Nanobody substitutions against a muconolactone isomerase domain-containing protein

The surface this nanobody covers is a helical face and the beta strands beside it, on a muconolactone isomerase domain-containing protein from Cyanobacteriota. The patch mixes hydrophobic side chains with polar and acidic ones. All structures and binding outcomes here are computed predictions, not experimental measurements.

Target sequence: MNRYMVEVTLSGVDPNQFETLAAKEQEVVAELTKTGFIEQIYVRNDLSGAYLVVEERDESYVRQQFNRFPLFPYMTLKLVQLQNQS

Starting nanobody: QVQLQESGGGLVQAGGSLRLSCAASGRIFYILGMGWFRQAPGKEREFVATINFYDDKTYYTDSVKGRFTISRDNAKNTVYLQMNSLKPDDTAVYYCAARFNPRVDPRNQNNYNYWGQGTQVTVSS

Predicted starting complex, target first:
């Protein structure tokens, strides 16, 4: 298992759909927190995105988990592998 | 911007009950817990109760256990604090707070990212 910092930047979200998508996104985030995929979240002060600390096998599995987010079509992801902590 | 709006405060006689509500609105994502803190005149703000949104686990300060119950609306970013058997020592401004980090001490006010304006609760003897 590896740890990653995932920089999420949101753009182009339809304002008429944002509230609905964000509510569904919160359910997915809660589920993925419970499974241990999401370890920490830091939201940008300007609300343009967030930084997530996640744990997964590799980058492809990280990206596969992000496909589950309702806001995924509006995301740009940048992944950086972190040192493991034991 | 996330906005937290408290309601339900007021004046009540000792032994009475109040129910506080707090609703989060605005550009909301990644709220994983909400709770209540209180500040009496001349005192530091202190933890009262909190609930995790991902596992529904609740935490209370010792002085309110058995008297206060925190709950949430699963369909909304809203929490409630049912306050029973109120005492004059419960008199304070009650603040709603929200957090988005799951791996932090939920009793520590420094781990909360959004705060309401507060609602006054006054318990007369």
């Amino acid at each position: 298992m590896n740890r990653y910092m995932v920089e999420v930047t949101l753009s182009g979200v339809d304002p008429n759909q944002f509230e609905t998508l964000a509510a569904k996104e919160q359910e997915v985030v809660a589920e993925l927190t419970k499974t241990g995929f999401i370890e920490q979240i830091y939201v940008r002060n300007d609300l343009s995105g967030a930084y997530l600390v996640v744990e997964e096998r590799d980058e492809s599995y990280v990206r596969q988990q992000f496909n589950r987010f309702p806001l995924f079509p509006y995301m740009t992801l940048k992944l950086v592998q972190l040192q493991n902590q034991s | 911007q996330v906005q937290l709006q408290e309601s339900g405060g007021g004046l009540v006689q000792a032994g009475g009950s109040l129910r506080l509500s707090c609703a989060a609105s605005g550009r909301i994502f990644y709220i994983l817990g909400m709770g209540w803190f209180r500040q009496a005149p001349g005192k530091e703000r202190e933890f009262v109760a909190t609930i995790n949104f991902y596992d529904d686990k609740t935490y209370y300060t010792d002085s309110v256990k058995g008297r206060f119950t925190i709950s949430r609306d699963n369909a909304k970013n809203t929490v409630y604090l049912q306050m029973n058997s109120l005492k004059p020592d419960d008199t304070a401004v009650y603040y709603c707070a929200a957090r988005f980090n799951p791996r932090v001490d939920p009793r520590n006010q420094n781990n909360y990212n959004y705060w309401g304006q507060g609602t006054q609760v006054t318990v007369s003897s």

Numbering is sequential along each chain, with no antibody scheme applied. Each variant is built on the running best, initially the starting nanobody, and compared with it.

Where Arg27Lys and Phe29Pro are made together in CDR1, predicted affinity drops. Binder Arg27 originally rests on target Phe18 and Leu47, and binder Phe29 on target Leu10, Phe18 and Val43. The variant cannot be placed reliably. Proline removes hydrophobic bulk and constrains the backbone, but its effect cannot be separated from the lysine's.

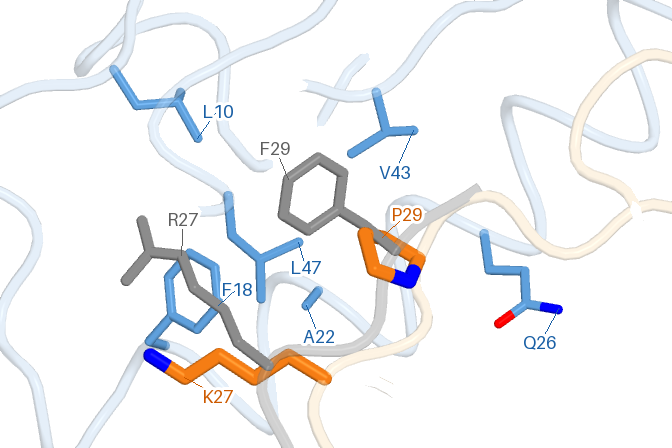
Arg27Lys and Phe29Pro near target Leu10, Phe18, Val43 and Leu47, with old side chains gray, new ones orange and target residues blue. Dashes in these pictures mark polar contacts in a single prediction; the text follows the consensus of the predictions, so the two can differ.

The predicted binding outcome for Ile28Phe in CDR1 with Phe53Leu in CDR2 is a gain. Binder position 28 goes from grazing target Ala22 and Gln26 to no consistent contact, while position 53 shifts its faint touch from target Gln26 to Ala30. Binder Asn101 picks up target Gln40, but these contacts hardly explain the gain. Both substitutions are carried forward.

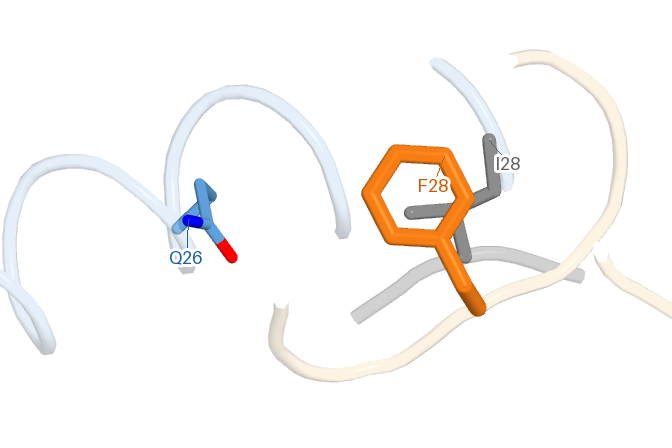
Ile28Phe beside target Gln26.

In silico, affinity of the CDR1 variant with Phe29His and Ile31Tyr declines sharply. Binder Phe29 had occupied a hydrophobic patch, and Ile31 made a backbone hydrogen bond with target Gln26; now no dependable binding geometry emerges. The more polar histidine, the bulkier tyrosine or both could be responsible.

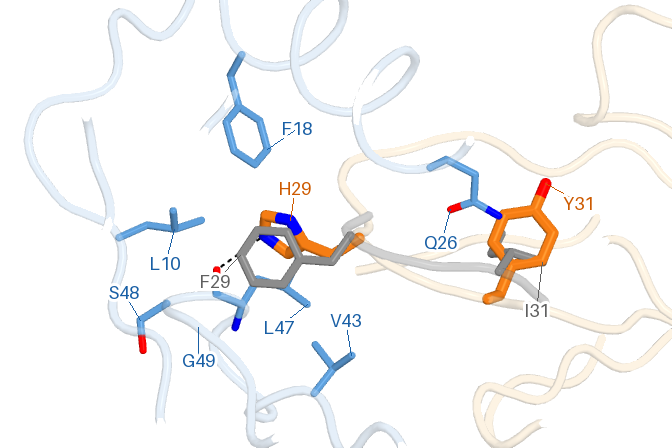
Phe29His and Ile31Tyr with target Leu10, Phe18, Gln26, Val43 and Leu47.

With Phe100Asn in CDR3, the nanobody is predicted to bind far more readily. The phenylalanine lay across target Ile41, Tyr42 and Val43, whereas asparagine touches only Val43. Binder Asn101 gains a hydrogen bond to target Tyr42, and binder Phe29 and Tyr30 gain target Leu71 and Val43, respectively. Removing the ring may let neighboring residues settle against the strand. This becomes the running best.

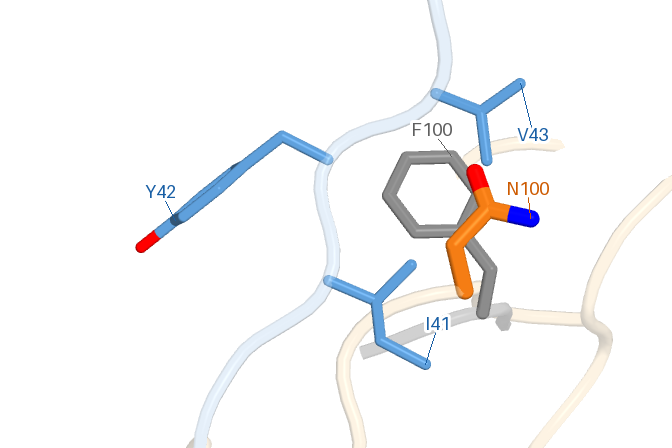
Phe100Asn against target Ile41, Tyr42 and Val43.

Where Asn101Leu is made in CDR3, modelled affinity falls steeply. The asparagine hydrogen-bonds to target Gln40, Tyr42 and the backbone of Ile41, while leucine merely leans on Tyr42. Leucine is similar in size but has no amide, so the missing hydrogen bonds are the likely cause.

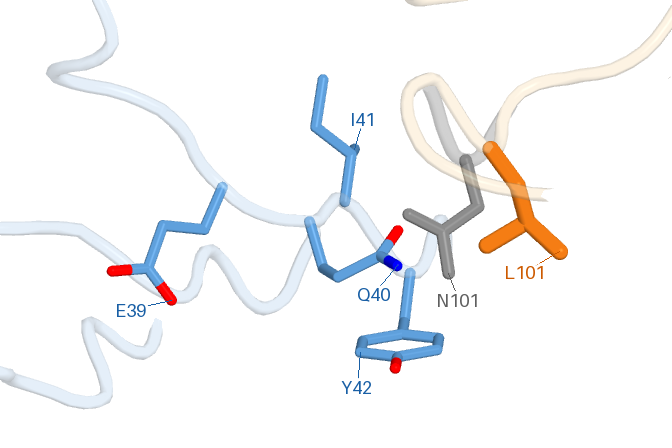
Asn101Leu with target Gln40, Ile41 and Tyr42.

The computed outcome for Pro102Leu in CDR3 is a large loss. Proline nestles among target Thr33, Gln40 and Ile41, bridging helix and strand. Leucine loses Ile41, and binder Asn101 stops packing against target Gln40. Proline's compact, rigid ring probably helps seat this loop.

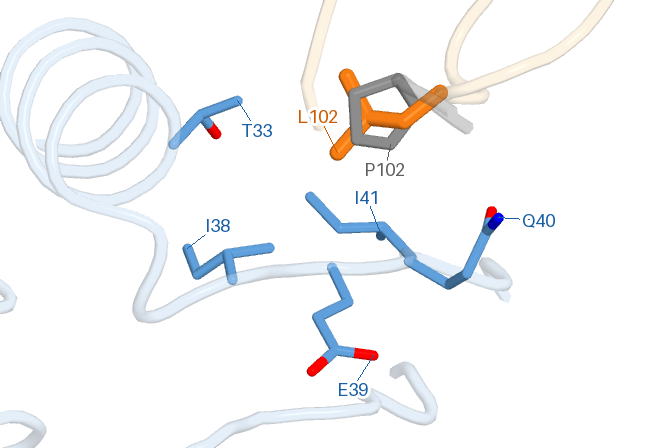
Pro102Leu among target Thr33, Gln40 and Ile41.

In silico, the Phe29Leu variant's affinity improves over the running best. This CDR1 side chain moves from target Leu10, Val43, Ala50 and Leu71 to the helical Phe18 and Ala22, while binder Arg27 releases target Leu47. A smaller residue that stays hydrophobic may fit the helix more comfortably. Leu29 is carried forward.

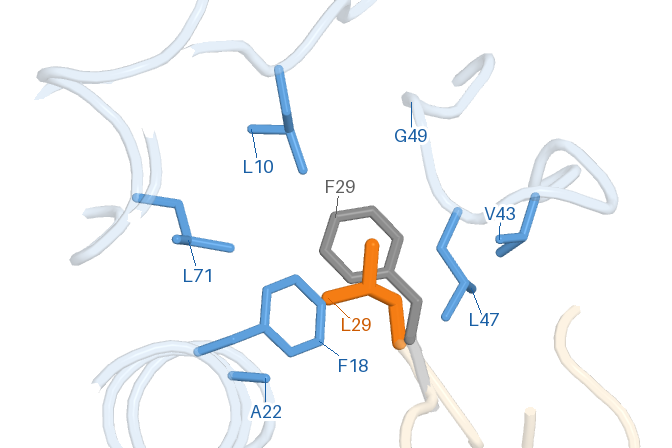
Phe29Leu with target Leu10, Phe18, Ala22, Val43 and Leu71.

Carrying Pro102Val, the nanobody is expected to bind less readily. Like leucine, valine keeps target Thr33 and Gln40 but misses Ile41. Binder Tyr30 also loses its backbone hydrogen bond with target Gln26 and its contact with Ala50. Roughly matching proline's size seems insufficient without its ring.

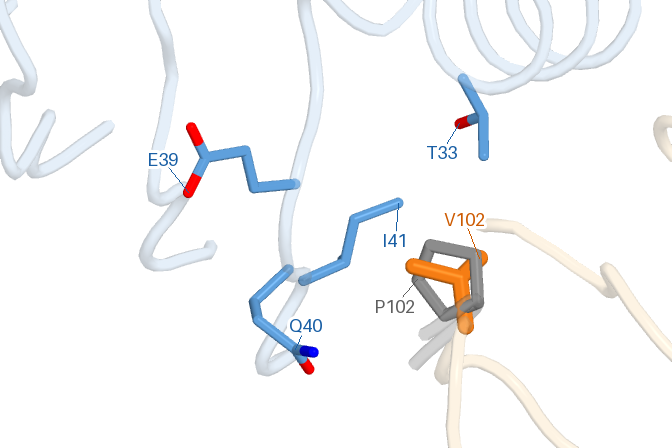
Pro102Val beside target Thr33, Gln40 and Ile41.

Where Pro102His is made, predicted affinity plunges. Proline's fit against target Thr33, Gln40 and Ile41 gives way to a complex too uncertain to interpret. A larger, polar side chain on a freer backbone plausibly suits this junction poorly.

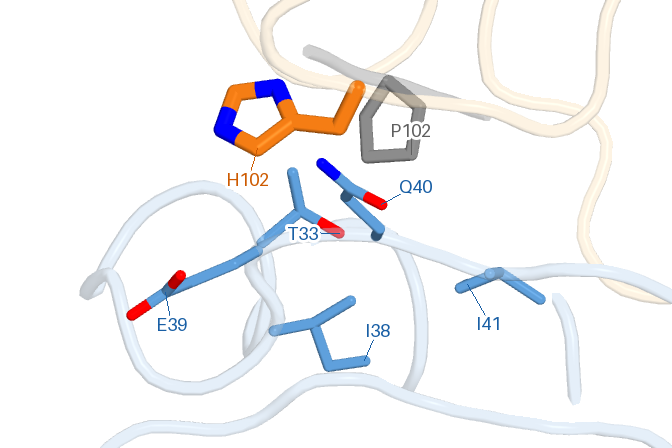
Pro102His with target Thr33, Ile38, Gln40 and Ile41.

The modelled outcome for Tyr30Phe in CDR1, compared with the running best, is a large loss. The ring still lies against target Val29, Ile41, Val43 and Ala50, but the hydrogen bond and packing with Glu25 disappear. Binder Asn101 also loses its bond to the target Ile41 backbone. Since only a hydroxyl is removed, its link to target Glu25 probably anchors the arrangement.

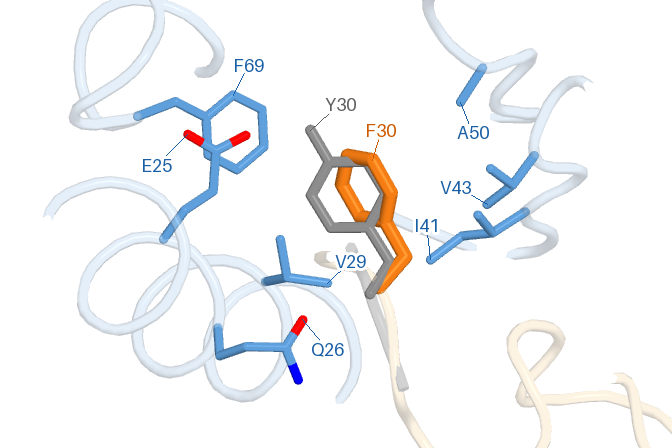
Tyr30Phe among target Glu25, Val29, Ile41, Val43 and Ala50.

In silico, the Asn100Asp variant's affinity declines greatly. Both side chains touch target Val43, but binder Tyr30 loses its links to target Gln26 and Ala50, and binder Leu32 leaves target Ile41. With shape nearly unchanged, the likely cost is stripping water from a negative charge beside a hydrophobic surface.

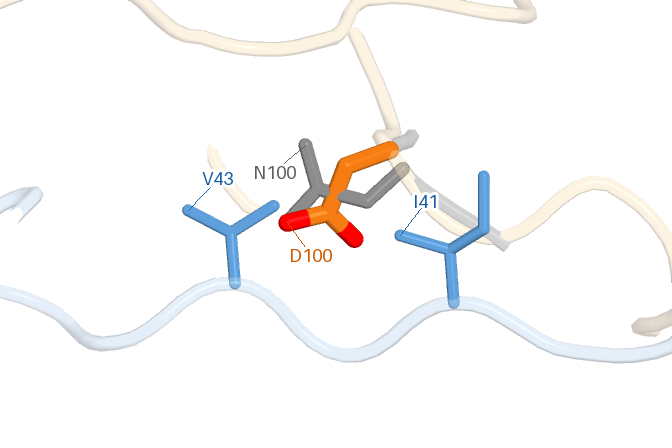
Asn100Asp next to target Ile41 and Val43.

With Tyr54Val in CDR2 and Arg103Ile in CDR3, the nanobody is predicted to bind much less readily. Valine retains target Ala30 and Thr33 and adds Lys34. Isoleucine still meets target Glu39 but lacks arginine's complementary charge. That could matter, as could losing the tyrosine ring or the packing surrendered by binder Leu32 and Pro102; neither substitution is tested alone.

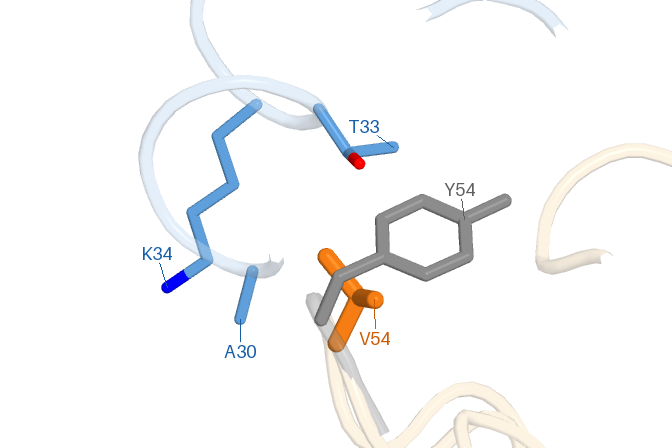
Tyr54Val against target Ala30, Thr33 and Lys34.

Where Ile31Asp is made in CDR1, computed affinity drops sharply. Its backbone hydrogen bond with target Gln26 survives, but the one from neighboring binder Tyr30 does not. Aspartate may disturb the loop's shape or sit poorly near the target's acidic helix residues, though the contacts explain little.

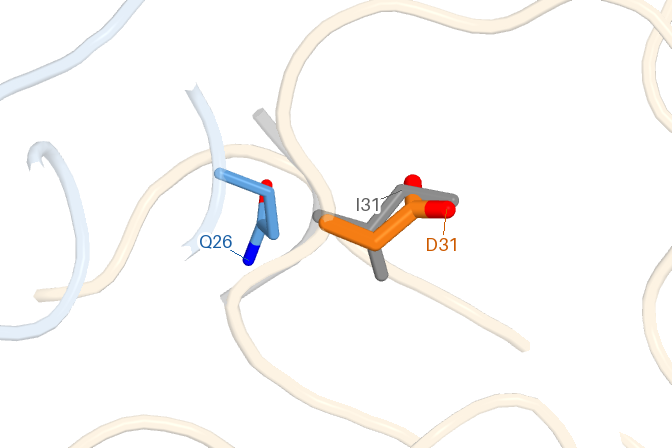
Ile31Asp beside target Gln26.

The predicted outcome for Gly26Val in CDR1 with Asn100Tyr is a heavy loss. Binder position 26 stays peripheral, brushing target Phe18 and Ala22 instead of Glu19. Tyrosine spreads from target Val43 onto Ile41 and Tyr42, and binder Asn101 loses packing with target Gln40. This resembles the earlier phenylalanine, although replacing a flexible glycine could also hurt.

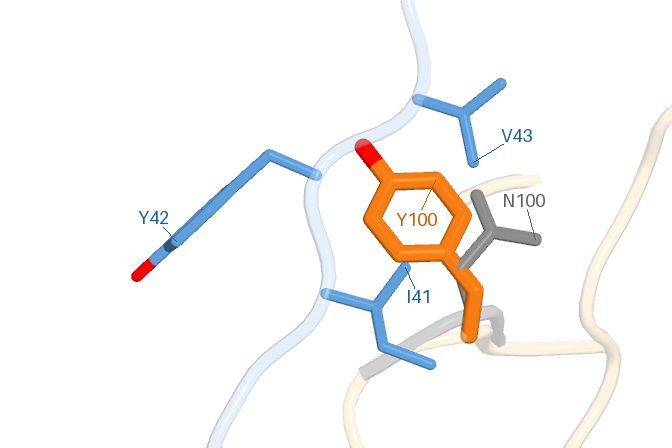
Asn100Tyr across target Ile41, Tyr42 and Val43.

In silico, affinity of the CDR1 variant with Arg27His and Leu32Glu declines relative to the running best. Histidine keeps arginine's contact with target Phe18. Glutamate retains target Ile41 and trades Ala30 for a hydrogen bond and packing with Thr33. That bond may not repay putting a charge on a hydrophobic spot, but the histidine's share is unknown.

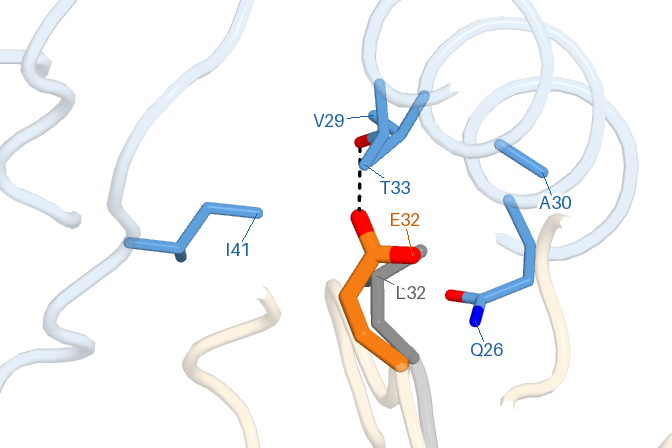
Leu32Glu with target Ala30, Thr33 and Ile41.

Given Tyr30Gln, the nanobody is expected to bind far less readily. Tyrosine joined a hydrogen bond to target Glu25 with broad packing between helix and strands, and without it no convincing placement is found. Glutamine can form hydrogen bonds but presumably cannot replace the ring's reach and surface.

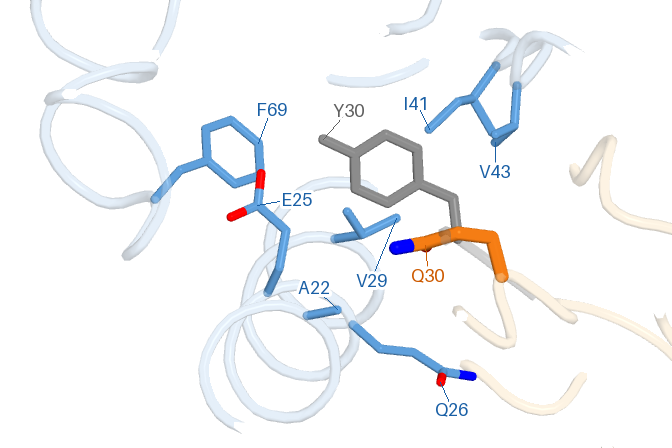
Tyr30Gln near target Glu25, Val29, Ile41 and Val43.

Where Leu53Trp and Asn100Phe are made together, modelled affinity falls a long way. The CDR2 tryptophan only skims target Gln26 and Ala30, much as leucine skimmed Ala30. Phenylalanine again covers target Ile41, Tyr42 and Val43, while binder Asn101 loses its bond to the target backbone and binder Pro102 leaves the strand. This fits aromatic crowding, without excluding a tryptophan effect.

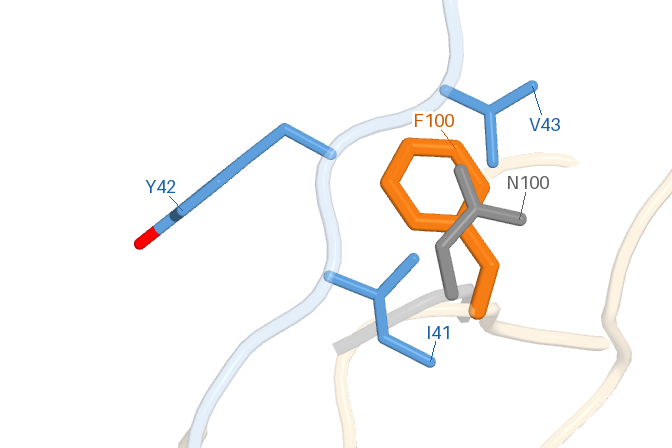
Asn100Phe against target Ile41, Tyr42 and Val43.

The predicted binding outcome for Asn100Ile is a wash. Isoleucine keeps target Val43 and adds Ile41 but, unlike the aromatics, stays off Tyr42. The position therefore seems to need modest size and no charge more than an amide. The running best keeps Asn100.

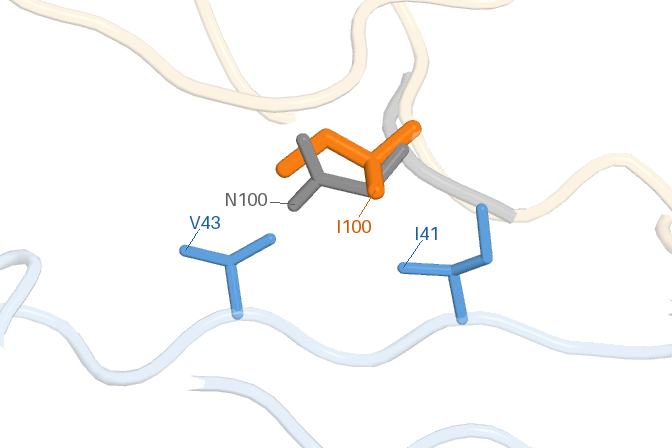
Asn100Ile beside target Ile41 and Val43.

In silico, affinity of the variant with Ile31Gln and Pro102Phe declines steeply. Glutamine preserves the backbone bond with target Gln26, though binder Tyr30 loses its own. Phenylalanine keeps proline's partners and adds target Ile38 and Glu39, yet binder Asn101 loses packing with target Gln40. Either substitution could distort its loop enough to outweigh the wider contact.

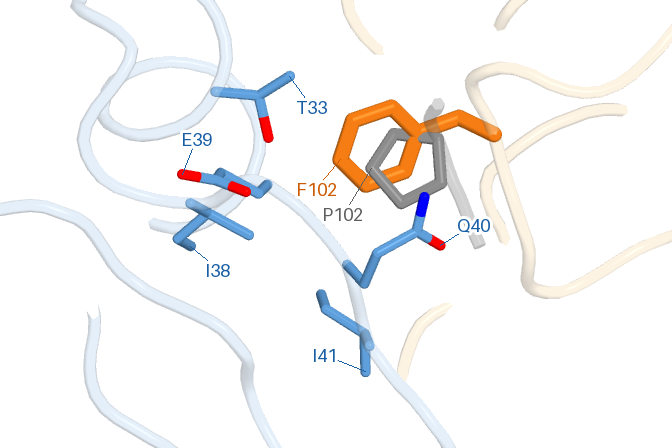
Pro102Phe among target Thr33, Ile38, Glu39, Gln40 and Ile41.

The best design overall carries Ile28Phe, Phe29Leu, Phe53Leu and Phe100Asn. It is predicted to bind far better than the starting nanobody, with a confidently modelled interface.

Final sequence: QVQLQESGGGLVQAGGSLRLSCAASGRFLYILGMGWFRQAPGKEREFVATINLYDDKTYYTDSVKGRFTISRDNAKNTVYLQMNSLKPDDTAVYYCAARNNPRVDPRNQNNYNYWGQGTQVTVSS

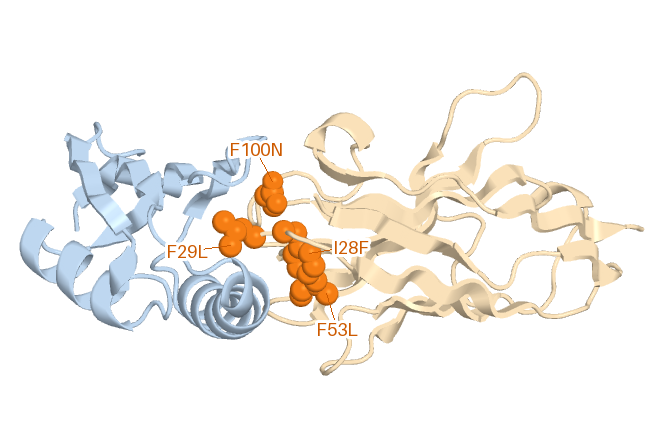
The final complex, with the target pale blue, the binder pale orange and side chains that differ from the start as orange spheres.

Against this target, the predictions favor a binder that grips the helix with CDR1 and the adjoining strand with CDR3. Binder position 30 calls for tyrosine, with its ring on the hydrophobic surface and its hydroxyl at target Glu25. Binder Asn101 supplies hydrogen bonds to target Gln40, Tyr42 and the Ile41 backbone, and binder Pro102 outperforms every replacement tried.

Around those anchors, the predictions prefer leucine to phenylalanine at binder position 29, and a modest, uncharged residue such as asparagine or isoleucine at 100. Binder Ile31 is worth keeping, as are Leu32, Tyr54 and Arg103, although the evidence for those last three comes only from paired substitutions. The changes to avoid in the binder are aromatic bulk at 100, aspartate at 31 or 100, and anything that sacrifices the hydrogen bonds of Tyr30 and Asn101 or the ring of Pro102.